# Helix by Helix: A Minibinder for an AbiEi-Family Antitoxin

The target is a type IV toxin-antitoxin system AbiEi family antitoxin from Vibrio.

Target sequence: HQVTTYPPVDNWEDILLQPGDVWGGEVAATQLTKYNHPHEILLFSRHQPVKYSIGHKELPPLKVIKPFWRESLKIAKPALVLLTMAELLLSKDARNREVAYLINDKYGEFNTLPL

Starting binder sequence: MSEEKAKEFIKLIMKLFFQFLIKLERYEARGSKGSKEALVGIFIEYVIKLEKIREKVKSKKLSKEANKLLDNLIEFFVEIMVYRVRRILEEFKN

Predicted complex (target, then binder):
């Protein structure tokens, strides 16, 4: 729903996550596929972000959105996979659509998901 | 052990979820020609499919940890379904 935009991110991997925080969209896709770098930095969080290194103004901003799911739900890797596929398809970006199919093939086959 | 059975359920849930997303994508591609009844039909179809999976999971003697993980995953599936359907329904108001 509501997205809050914060200054450009130098390195998203250095951002300190707080309890319940979940990377979304292209960042989560990068974590799952080890593909290239994200062009959008999206974080699902109920908190104000912890101070982080500000990058060059041409780098993407940190976008924070409140989780739409109930706080009592824990986001394990299988749930992260669901969220990421949904986000990639929602973006209506052809590249993201291909990544969503790749994730589905990779994690829809046995031996690719931890219990 | 029960870990292999739990992994099979996770794969089934993942496959079902992707089918749901593609079905929604096809529905949205129809634009203004999509009906609210058809959208609700899609939602109900997948709720029923998930309830069938819940019944199958109950019939297995899985560990408490596996059952909790599967229940959590199914509930998250539903949360995403509700979220996506609500977003589409809001577009009907515009």
């Amino acid at each position: 729903h509501q997205v809050t935009t914060y200054p450009p991110v130098d390195n998203w991997e250095d951002i300190l996550l707080q309890p319940g925080d979940v990377w979304g969209g292209e960042v989560a896709a990068t974590q799952l596929t080890k593909y290239n770098h994200p062009h959008e930095i999206l974080l699902f969080s109920r908190h104000q972000p912890v101070k982080y290194s500000i990058g060059h103004k041409e780098l993407p901003p940190l976008k924070v959105i409140k989780p739409f799911w109930r706080e009592s739900l824990k986001i394990a890797k299988p749930a992260l996979v669901l969220l990421t596929m949904a986000e990639l398809l929602l973006s209506k970006d052809a590249r993201n659509r291909e990544v969503a199919y790749l994730i589905n093939d990779k994690y829809g086959e046995f031996n690719t998901l931890p219990l | 052990m029960s870990e292999e059975k739990a992994k099979e359920f996770i794969k089934l849930i993942m496959k079902l979820f992707f089918q749901f997303l593609i079905k929604l994508e096809r529905y949205e591609a129809r634009g203004s020609k999509g009906s609210k009844e058809a959208l609700v039909g899609i939602f109900i179809e997948y709720v029923i499919k998930l309830e069938k999976i819940r019944e199958k999971v109950k019939s297995k003697k899985l560990s408490k940890e596996a059952n909790k993980l599967l229940d959590n995953l199914i509930e998250f599936f539903v949360e995403i379904m509700v979220y996506r359907v609500r977003r589409i329904l809001e577009e009907f108001k515009n």

All the structures here are computed models, and every gain or loss in binding is a prediction, not a measurement.

## F17Y/E25D

For the binder in complex with the target, the F17Y/E25D variant was predicted to be a strongly affinity-reducing change, so the starting design remained the current lead. Both positions are on the binder's helix 1. F17 had packed against target residues L82, M85 and A86. Y17 kept L82 and M85 and added an H-bond to the backbone of L82, but lost A86. D25 kept E25's salt bridge with the target's R97. The tyrosine hydroxyl may suit this nonpolar patch poorly, though the pair doesn't separate the two changes.

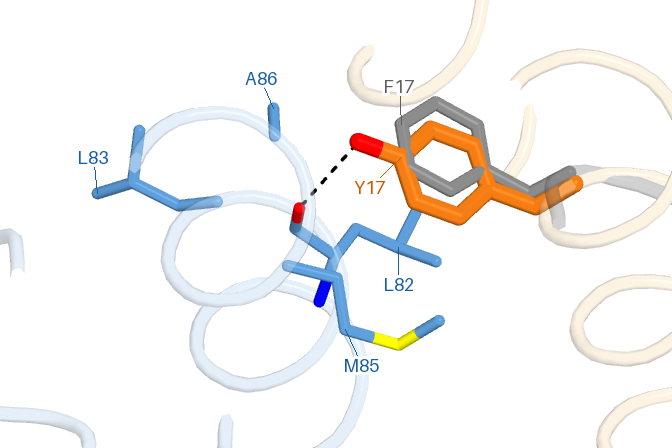
Close-up of F17Y, with the old side chain in gray, the new one in orange and target residues L82, L83, M85 and A86 in blue. The close-ups each come from a single predicted structure, whose polar contacts are dashed; the text goes by what most predictions agree on, which may be fewer bonds.

## F18T/E25D

Predicted affinity for the F18T/E25D variant went down sharply, and neither change was kept. Next door to F17 on helix 1, F18 had covered the target's M85, A100, Y101 and N104. The model of this variant was too uncertain for its new contacts to be read. A plausible reason for the loss is that threonine, small and partly polar, can't replace the broad nonpolar surface of a phenylalanine.

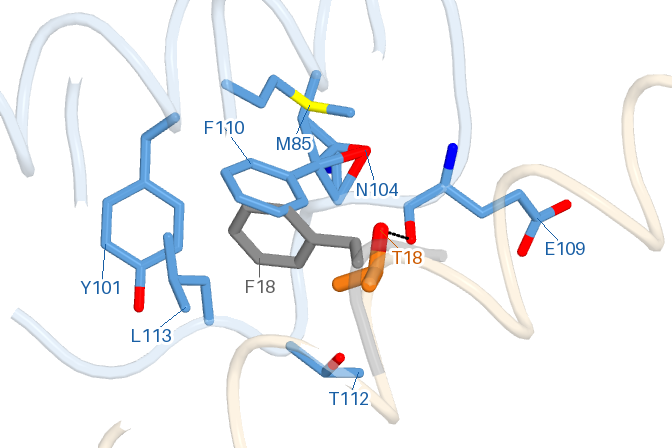
Close-up of F18T, with target residues M85, Y101, N104, E109, F110, T112 and L113.

## F76Y

With the F76Y variant adopted, the binder was predicted to bind the target much more loosely, so F76 stayed in the lead. This residue is on helix 3, where its ring had packed among the target's W69, L73, I75, A79 and L83. Again the model gave no reliable view of the new side chain. One possible reason is that the added hydroxyl had to enter a largely nonpolar, already occupied space.

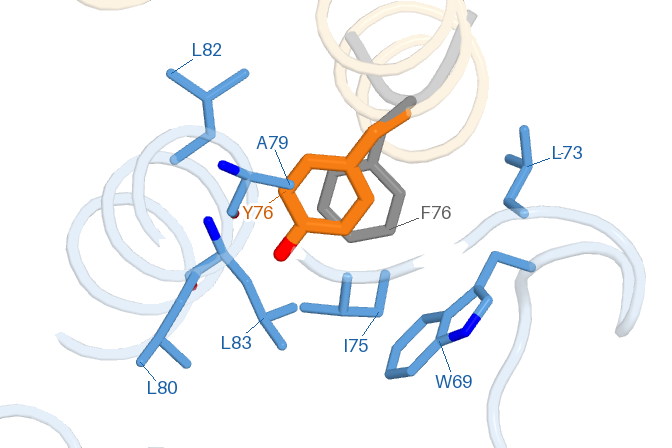
Close-up of F76Y, laid onto the earlier design's pose, with target residues W69, L73, I75, A79, L80, L82 and L83.

## F77N

Here's what F77N was predicted to do to this binder: it lowered affinity by a large margin, and the lead was unchanged. F77, also on helix 3, had only grazed the target's L82, and N77 did the same. Elsewhere, M14 lost P78, F17 lost A86 and F18 lost A100, while E25, E79 and I80 each gained a packing contact. Putting a polar amide where a nonpolar ring had been may have cost something, but the contacts at position 77 don't explain so large a drop.

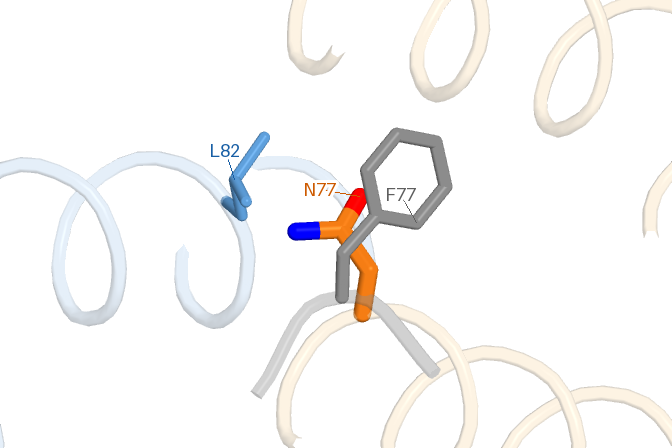
Close-up of F77N, with target residue L82.

## F17L

For the binder in complex with the target, the F17L variant was predicted to be an affinity-reducing change, and F17 was retained. This change was made alone, so the result belongs to position 17. Phenylalanine had reached the target's L82, M85 and A86, whereas leucine packed only on L82. Leucine is nonpolar too, so the likely loss is in size and coverage.

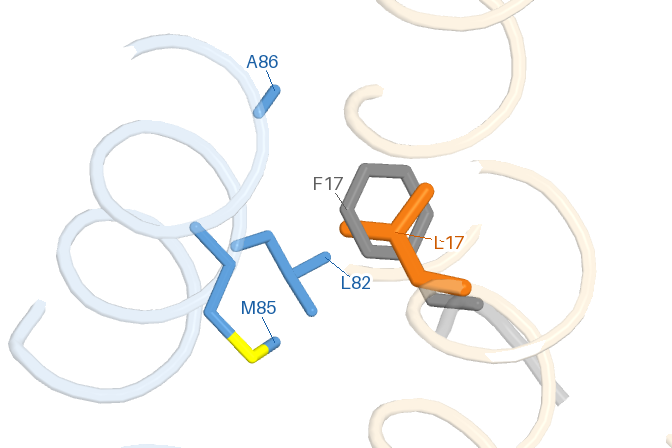
Close-up of F17L, with target residues L82, M85 and A86.

## F17L/F18N/L73V

Predicted affinity for the F17L/F18N/L73V variant went down sharply, and all three changes were dropped. On helix 1, L17 kept L82 and M85 but lost A86, while N18 merely skimmed M85, L89 and Y101 where F18 had packed firmly. On helix 3, L73 had covered the target's P78, A79 and L82, and the shorter V73 held only P78. All three swaps trimmed nonpolar surface, which may be the common cause, but their shares can't be separated.

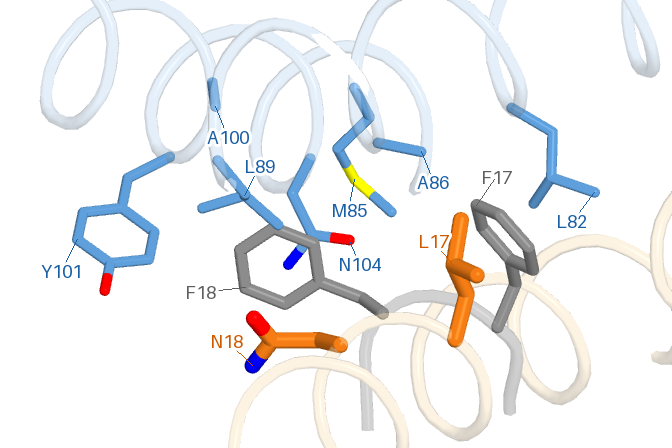
Close-up of F18N and F17L, with target residues L82, M85, A86, L89, A100, Y101 and N104.

## M14I

Once the M14I variant was adopted, the binder was predicted to bind the target more tightly, and I14 became part of the current lead. Position 14 is on helix 1, one turn before F18. M14 had packed on the target's P78, V81 and L82. I14 gave up P78, kept V81 and L82, and added M85, Y107 and G108. The branched, nonpolar side chain seems to fit this mostly greasy spot well, and as a lone change it can take the credit.

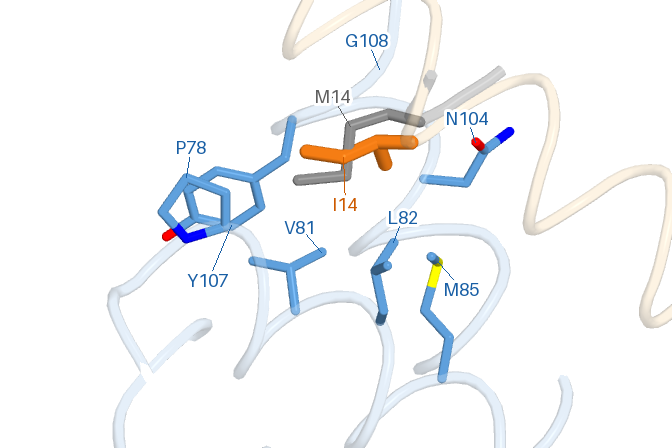
Close-up of M14I, with target residues P78, V81, L82, M85, N104, Y107 and G108.

## F76A/R87L

Here's what F76A/R87L was predicted to do to this binder: it raised affinity, and both changes joined the lead. On helix 3, F76 had packed on the target's W69, I75, A79 and L83, and A76 kept only A79. Nearby, I80 picked up L83 and R84 picked up L90. Position 87 had no steady target contact before or after. Perhaps a small nonpolar residue at 76 let its neighbors settle closer, but the gain belongs to the pair.

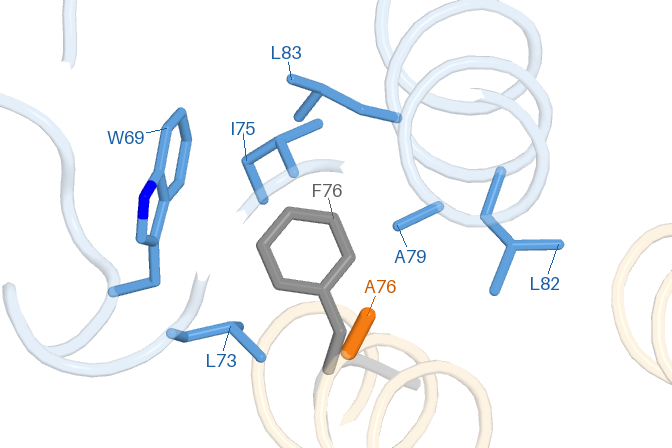
Close-up of F76A, with target residues W69, L73, I75, A79, L82 and L83.

## L69H/E79L/R84H

For the binder in complex with the target, the L69H/E79L/R84H variant was predicted to be an affinity-enhancing change, and all three changes, each on helix 3, were carried forward. H69 packed on the target's L115, where L69 had no steady contact. L79 kept W69 but gave up L73 and E79's salt bridge with R70. H84 held A86 and L90 but lost R84's H-bond to the backbone of A86. Nonpolar packing on W69 may have made up for the lost charge pair, though no single change can be credited.

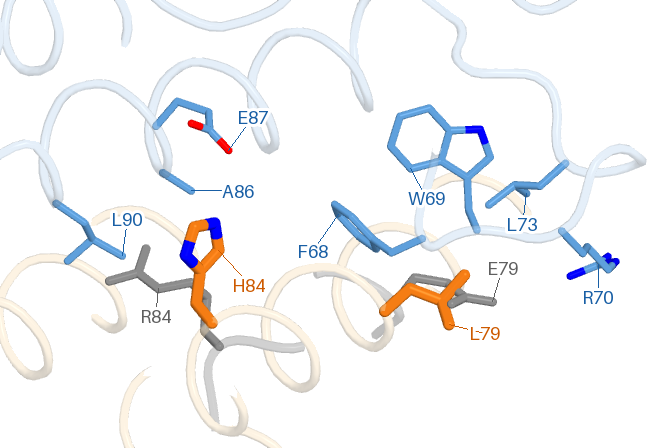
Close-up of E79L and R84H, with target residues F68, W69, R70, L73, A86, E87 and L90.

## L79F

Predicted affinity for the L79F variant stayed about the same, so L79 remained in the lead. F79 touched more of the target than L79 had, adding F68, R70 and L73 to W69. The extra contacts brought no predicted gain, a reminder that a longer contact list isn't the same as tighter binding. Both side chains are nonpolar, and either seems to serve beside W69.

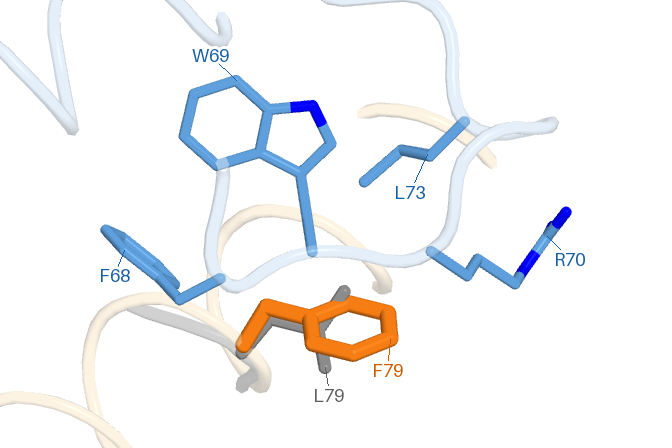
Close-up of L79F, with target residues F68, W69, R70 and L73.

## F17Y/I80Q

With the F17Y/I80Q variant adopted, the binder was predicted to bind the target much more loosely, and the lead was left alone. Y17 packed on the target's L82 and A86 just as F17 had, and Q80, on helix 3, touched the same F68, L82 and L83 as I80. What differed was polarity: both changes put polar groups against nonpolar neighbors. That is a reasonable suspect, but the two can't be told apart.

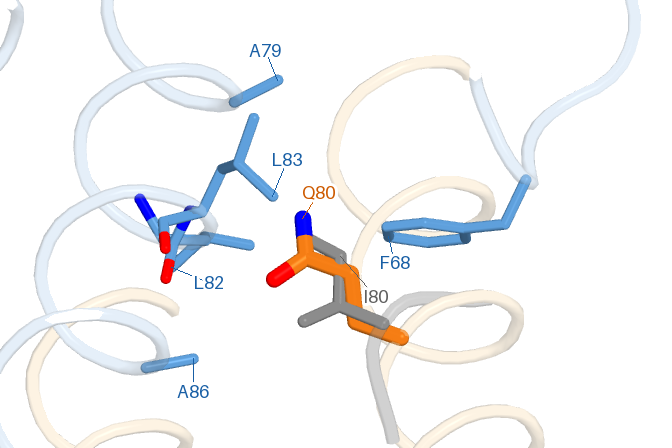
Close-up of I80Q, with target residues F68, A79, L82, L83 and A86.

## L24Y/Y83P

Here's what L24Y/Y83P was predicted to do to this binder: it lowered affinity by a large margin, and neither change was kept. On helix 1, Y24 packed on the target's L90 as L24 had. On helix 3, Y83 had packed on F68, and P83 had no steady contact at all. Proline tends to disrupt helices, so it is the likelier culprit, although the variant doesn't prove it.

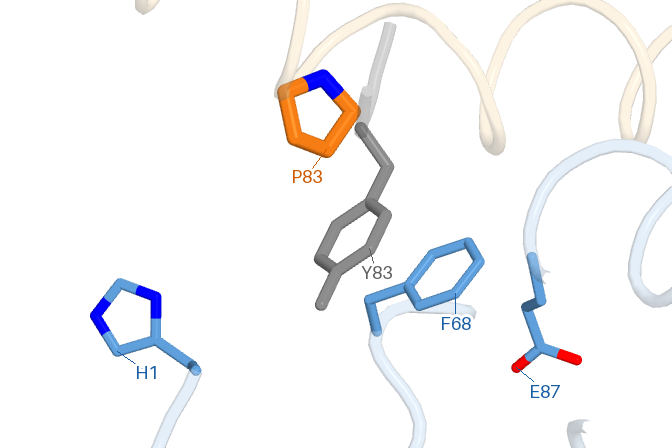
Close-up of Y83P, with target residues H1, F68 and E87.

## K15I/H69G

For the binder in complex with the target, the K15I/H69G variant was predicted to be an affinity-neutral change, and the lead kept K15 and H69. On helix 1, K15 had only brushed the target's N104, G108 and E109, while I15 packed on G108. On helix 3, G69 lost H69's contact with L115. One small contact came and another went, which may be why little changed overall.

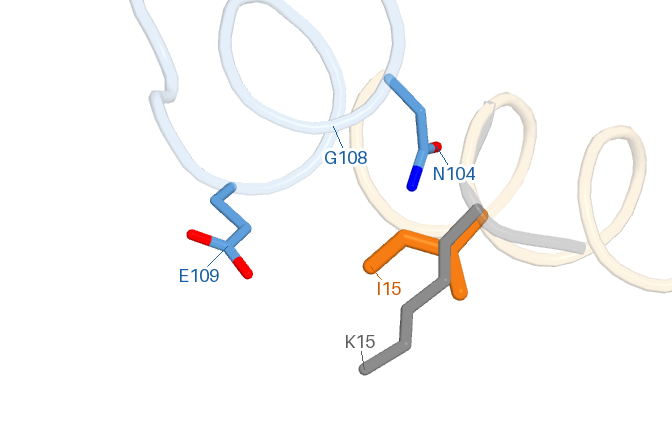
Close-up of K15I, with target residues N104, G108 and E109.

## F17L/N72Y/F77L

Predicted affinity for the F17L/N72Y/F77L variant went down, and the lead stood. L17 kept the target's L82 and swapped A86 for M85. On helix 3, Y72 kept N72's H-bond to the backbone of K74, added another to the backbone of A76, and packed on L73 and A79. L77 only grazed L82, where F77 had packed. The loss of aromatic surface at 17 and 77 may have outweighed Y72's additions, but the mixture hides each share.

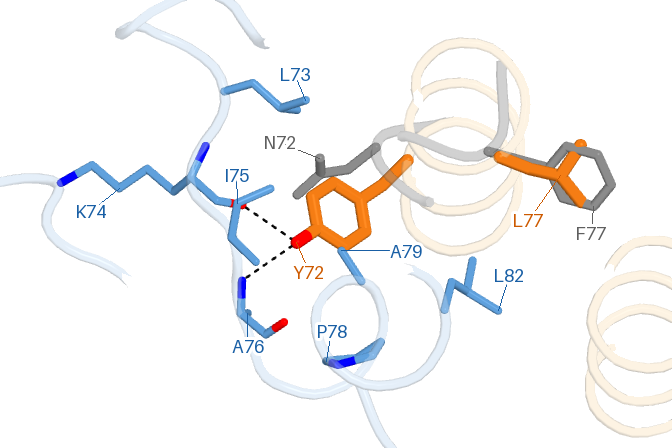
Close-up of N72Y and F77L, with target residues L73, K74, I75, A76, P78, A79 and L82.

## E25R

With the E25R variant adopted, the binder was predicted to bind the target about as before, so E25 stayed. E25 had formed a salt bridge with the target's R97 and packed on L89. R25 put a like charge near R97, yet still packed against it. Losing an attractive pair would be expected to hurt, and the contacts don't show clearly why it didn't.

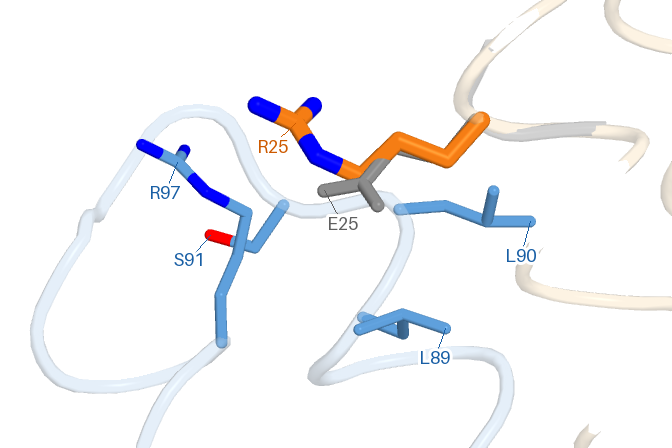
Close-up of E25R, with target residues L89, L90, S91 and R97.

## F17W

Here's what F17W was predicted to do to this binder: it kept affinity about unchanged, and F17 held its place. W17 packed on the target's L82, M85 and A86 and made an H-bond to the backbone of L82. Meanwhile I14 lost L82 and F18 lost A100. Large aromatic surface seems to be what this position needs, and here tryptophan's extra reach may have been offset by the losses nearby.

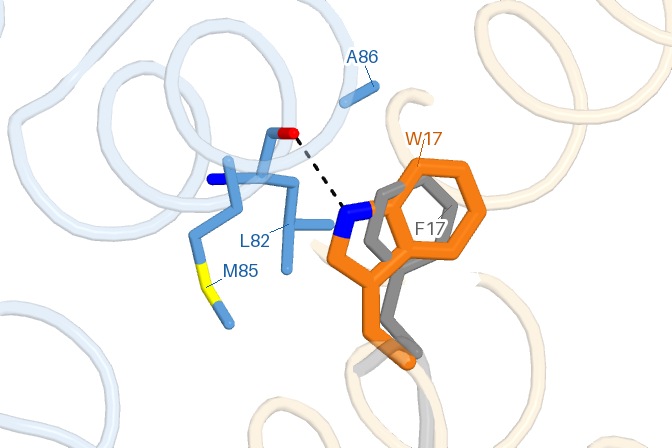
Close-up of F17W, with target residues L82, M85 and A86.

## E28I/Y83H/H84R

For the binder in complex with the target, the E28I/Y83H/H84R variant was predicted to be an affinity-neutral change, and none of the three was adopted. On helix 1, E28 had packed on the target's K92, and I28 only skimmed K92 and L90. On helix 3, H83 kept Y83's contact with F68, while R84 kept L90 but lost A86. The main contacts at 83 and 84 largely survived, which fits the flat result.

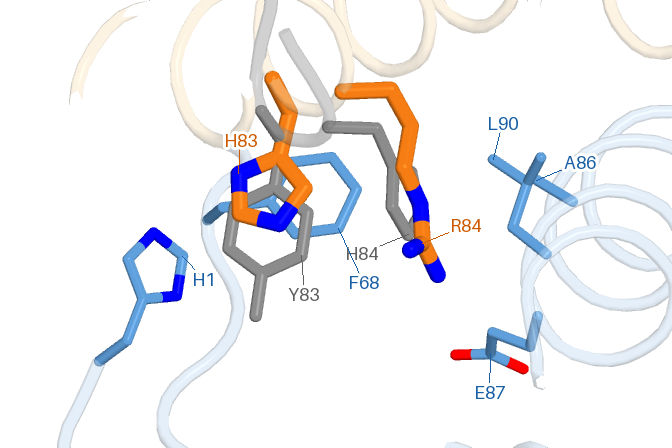
Close-up of H84R and Y83H, with target residues H1, F68, A86, E87 and L90.

## K7M

Predicted affinity for the K7M variant stayed about the same, and K7 was kept. Near the start of helix 1, K7 had only grazed the target's L113, and M7 made no steady contact. A side chain with so little to do at the interface probably had little to lose.

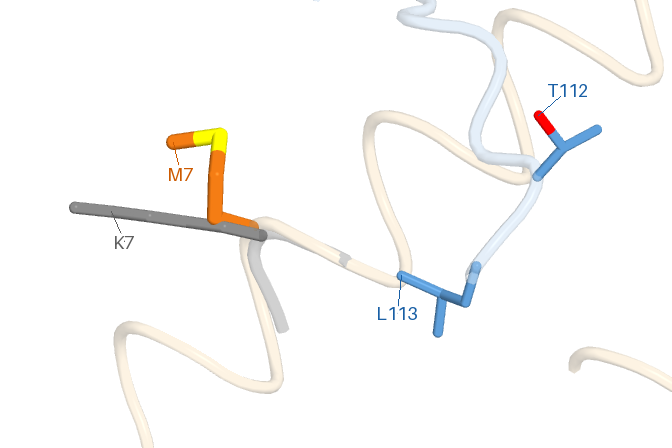
Close-up of K7M, with target residues T112 and L113.

## F17Y/Y83F

With the F17Y/Y83F variant adopted, the binder was predicted to bind the target much more loosely, and both changes were rejected. Y17 still packed on the target's L82 and A86, and F83 still packed on F68. E25 lost L89 and H84 lost A86, while F18 gained L89. These modest shifts don't account for the size of the drop. The hydroxyl at 17 is again a suspect, but not an isolated one.

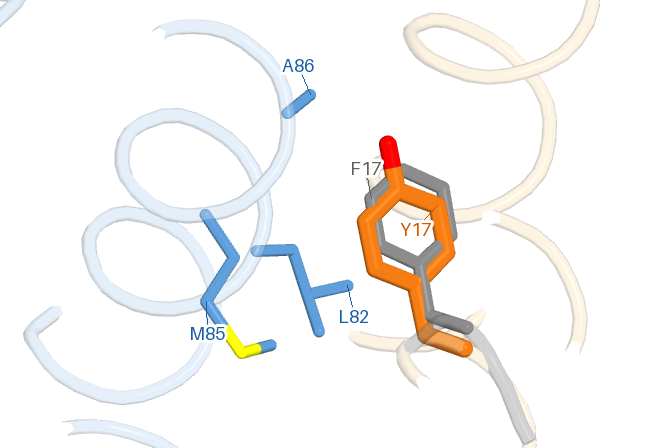
Close-up of F17Y, with target residues L82, M85 and A86.

## The final design

The best design overall carried M14I, F76A, R87L, L69H, E79L and R84H, and was predicted to bind far better than the starting binder.

Final binder sequence: MSEEKAKEFIKLIIKLFFQFLIKLERYEARGSKGSKEALVGIFIEYVIKLEKIREKVKSKKLSKEANKHLDNLIEAFVLIMVYHVRLILEEFKN

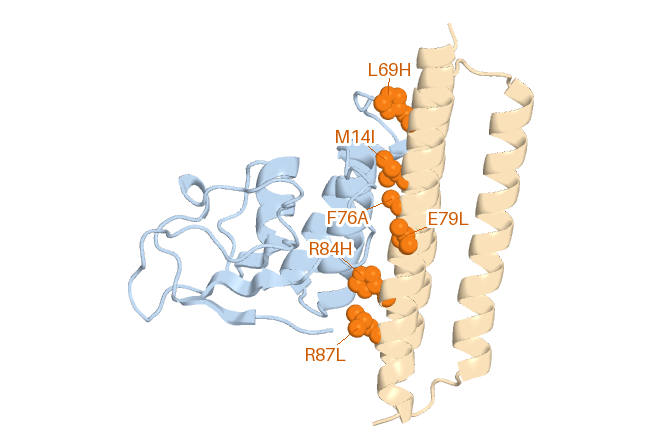
The whole final complex, with the target in pale blue, the binder in pale orange and the side chains that differ from the start as orange spheres.

## What this target wants from a binder

The predictions favor a nonpolar face on helix 1, set against the target's own helices. Position 17 wants a large aromatic without a hydroxyl: F and W scored alike, L alone was worse, and Y did badly in every variant that had it, though never on its own. Position 18 appears to want F, since T and N came only in poor combinations. Position 14 favors I, which reaches V81, L82, M85, Y107 and G108.

On helix 3, position 76 seems to prefer something small and nonpolar: Y was harmful, while A came with a gain shared with R87L. Position 79 accepts L or F beside W69. Nonpolar residues at 73, 77 and 80 look worth keeping, with N at 77 the clearest warning. Position 83 tolerated H in a neutral combination, but proline there is best avoided.

Charge looks secondary. E25 pairs with R97, yet R was tolerated there, and E75 still pairs with R70 after E79 was replaced. Positions 7, 15 and 69 seem forgiving. Above all, the predictions favor avoiding polar groups where the binder meets the nonpolar patch around L82.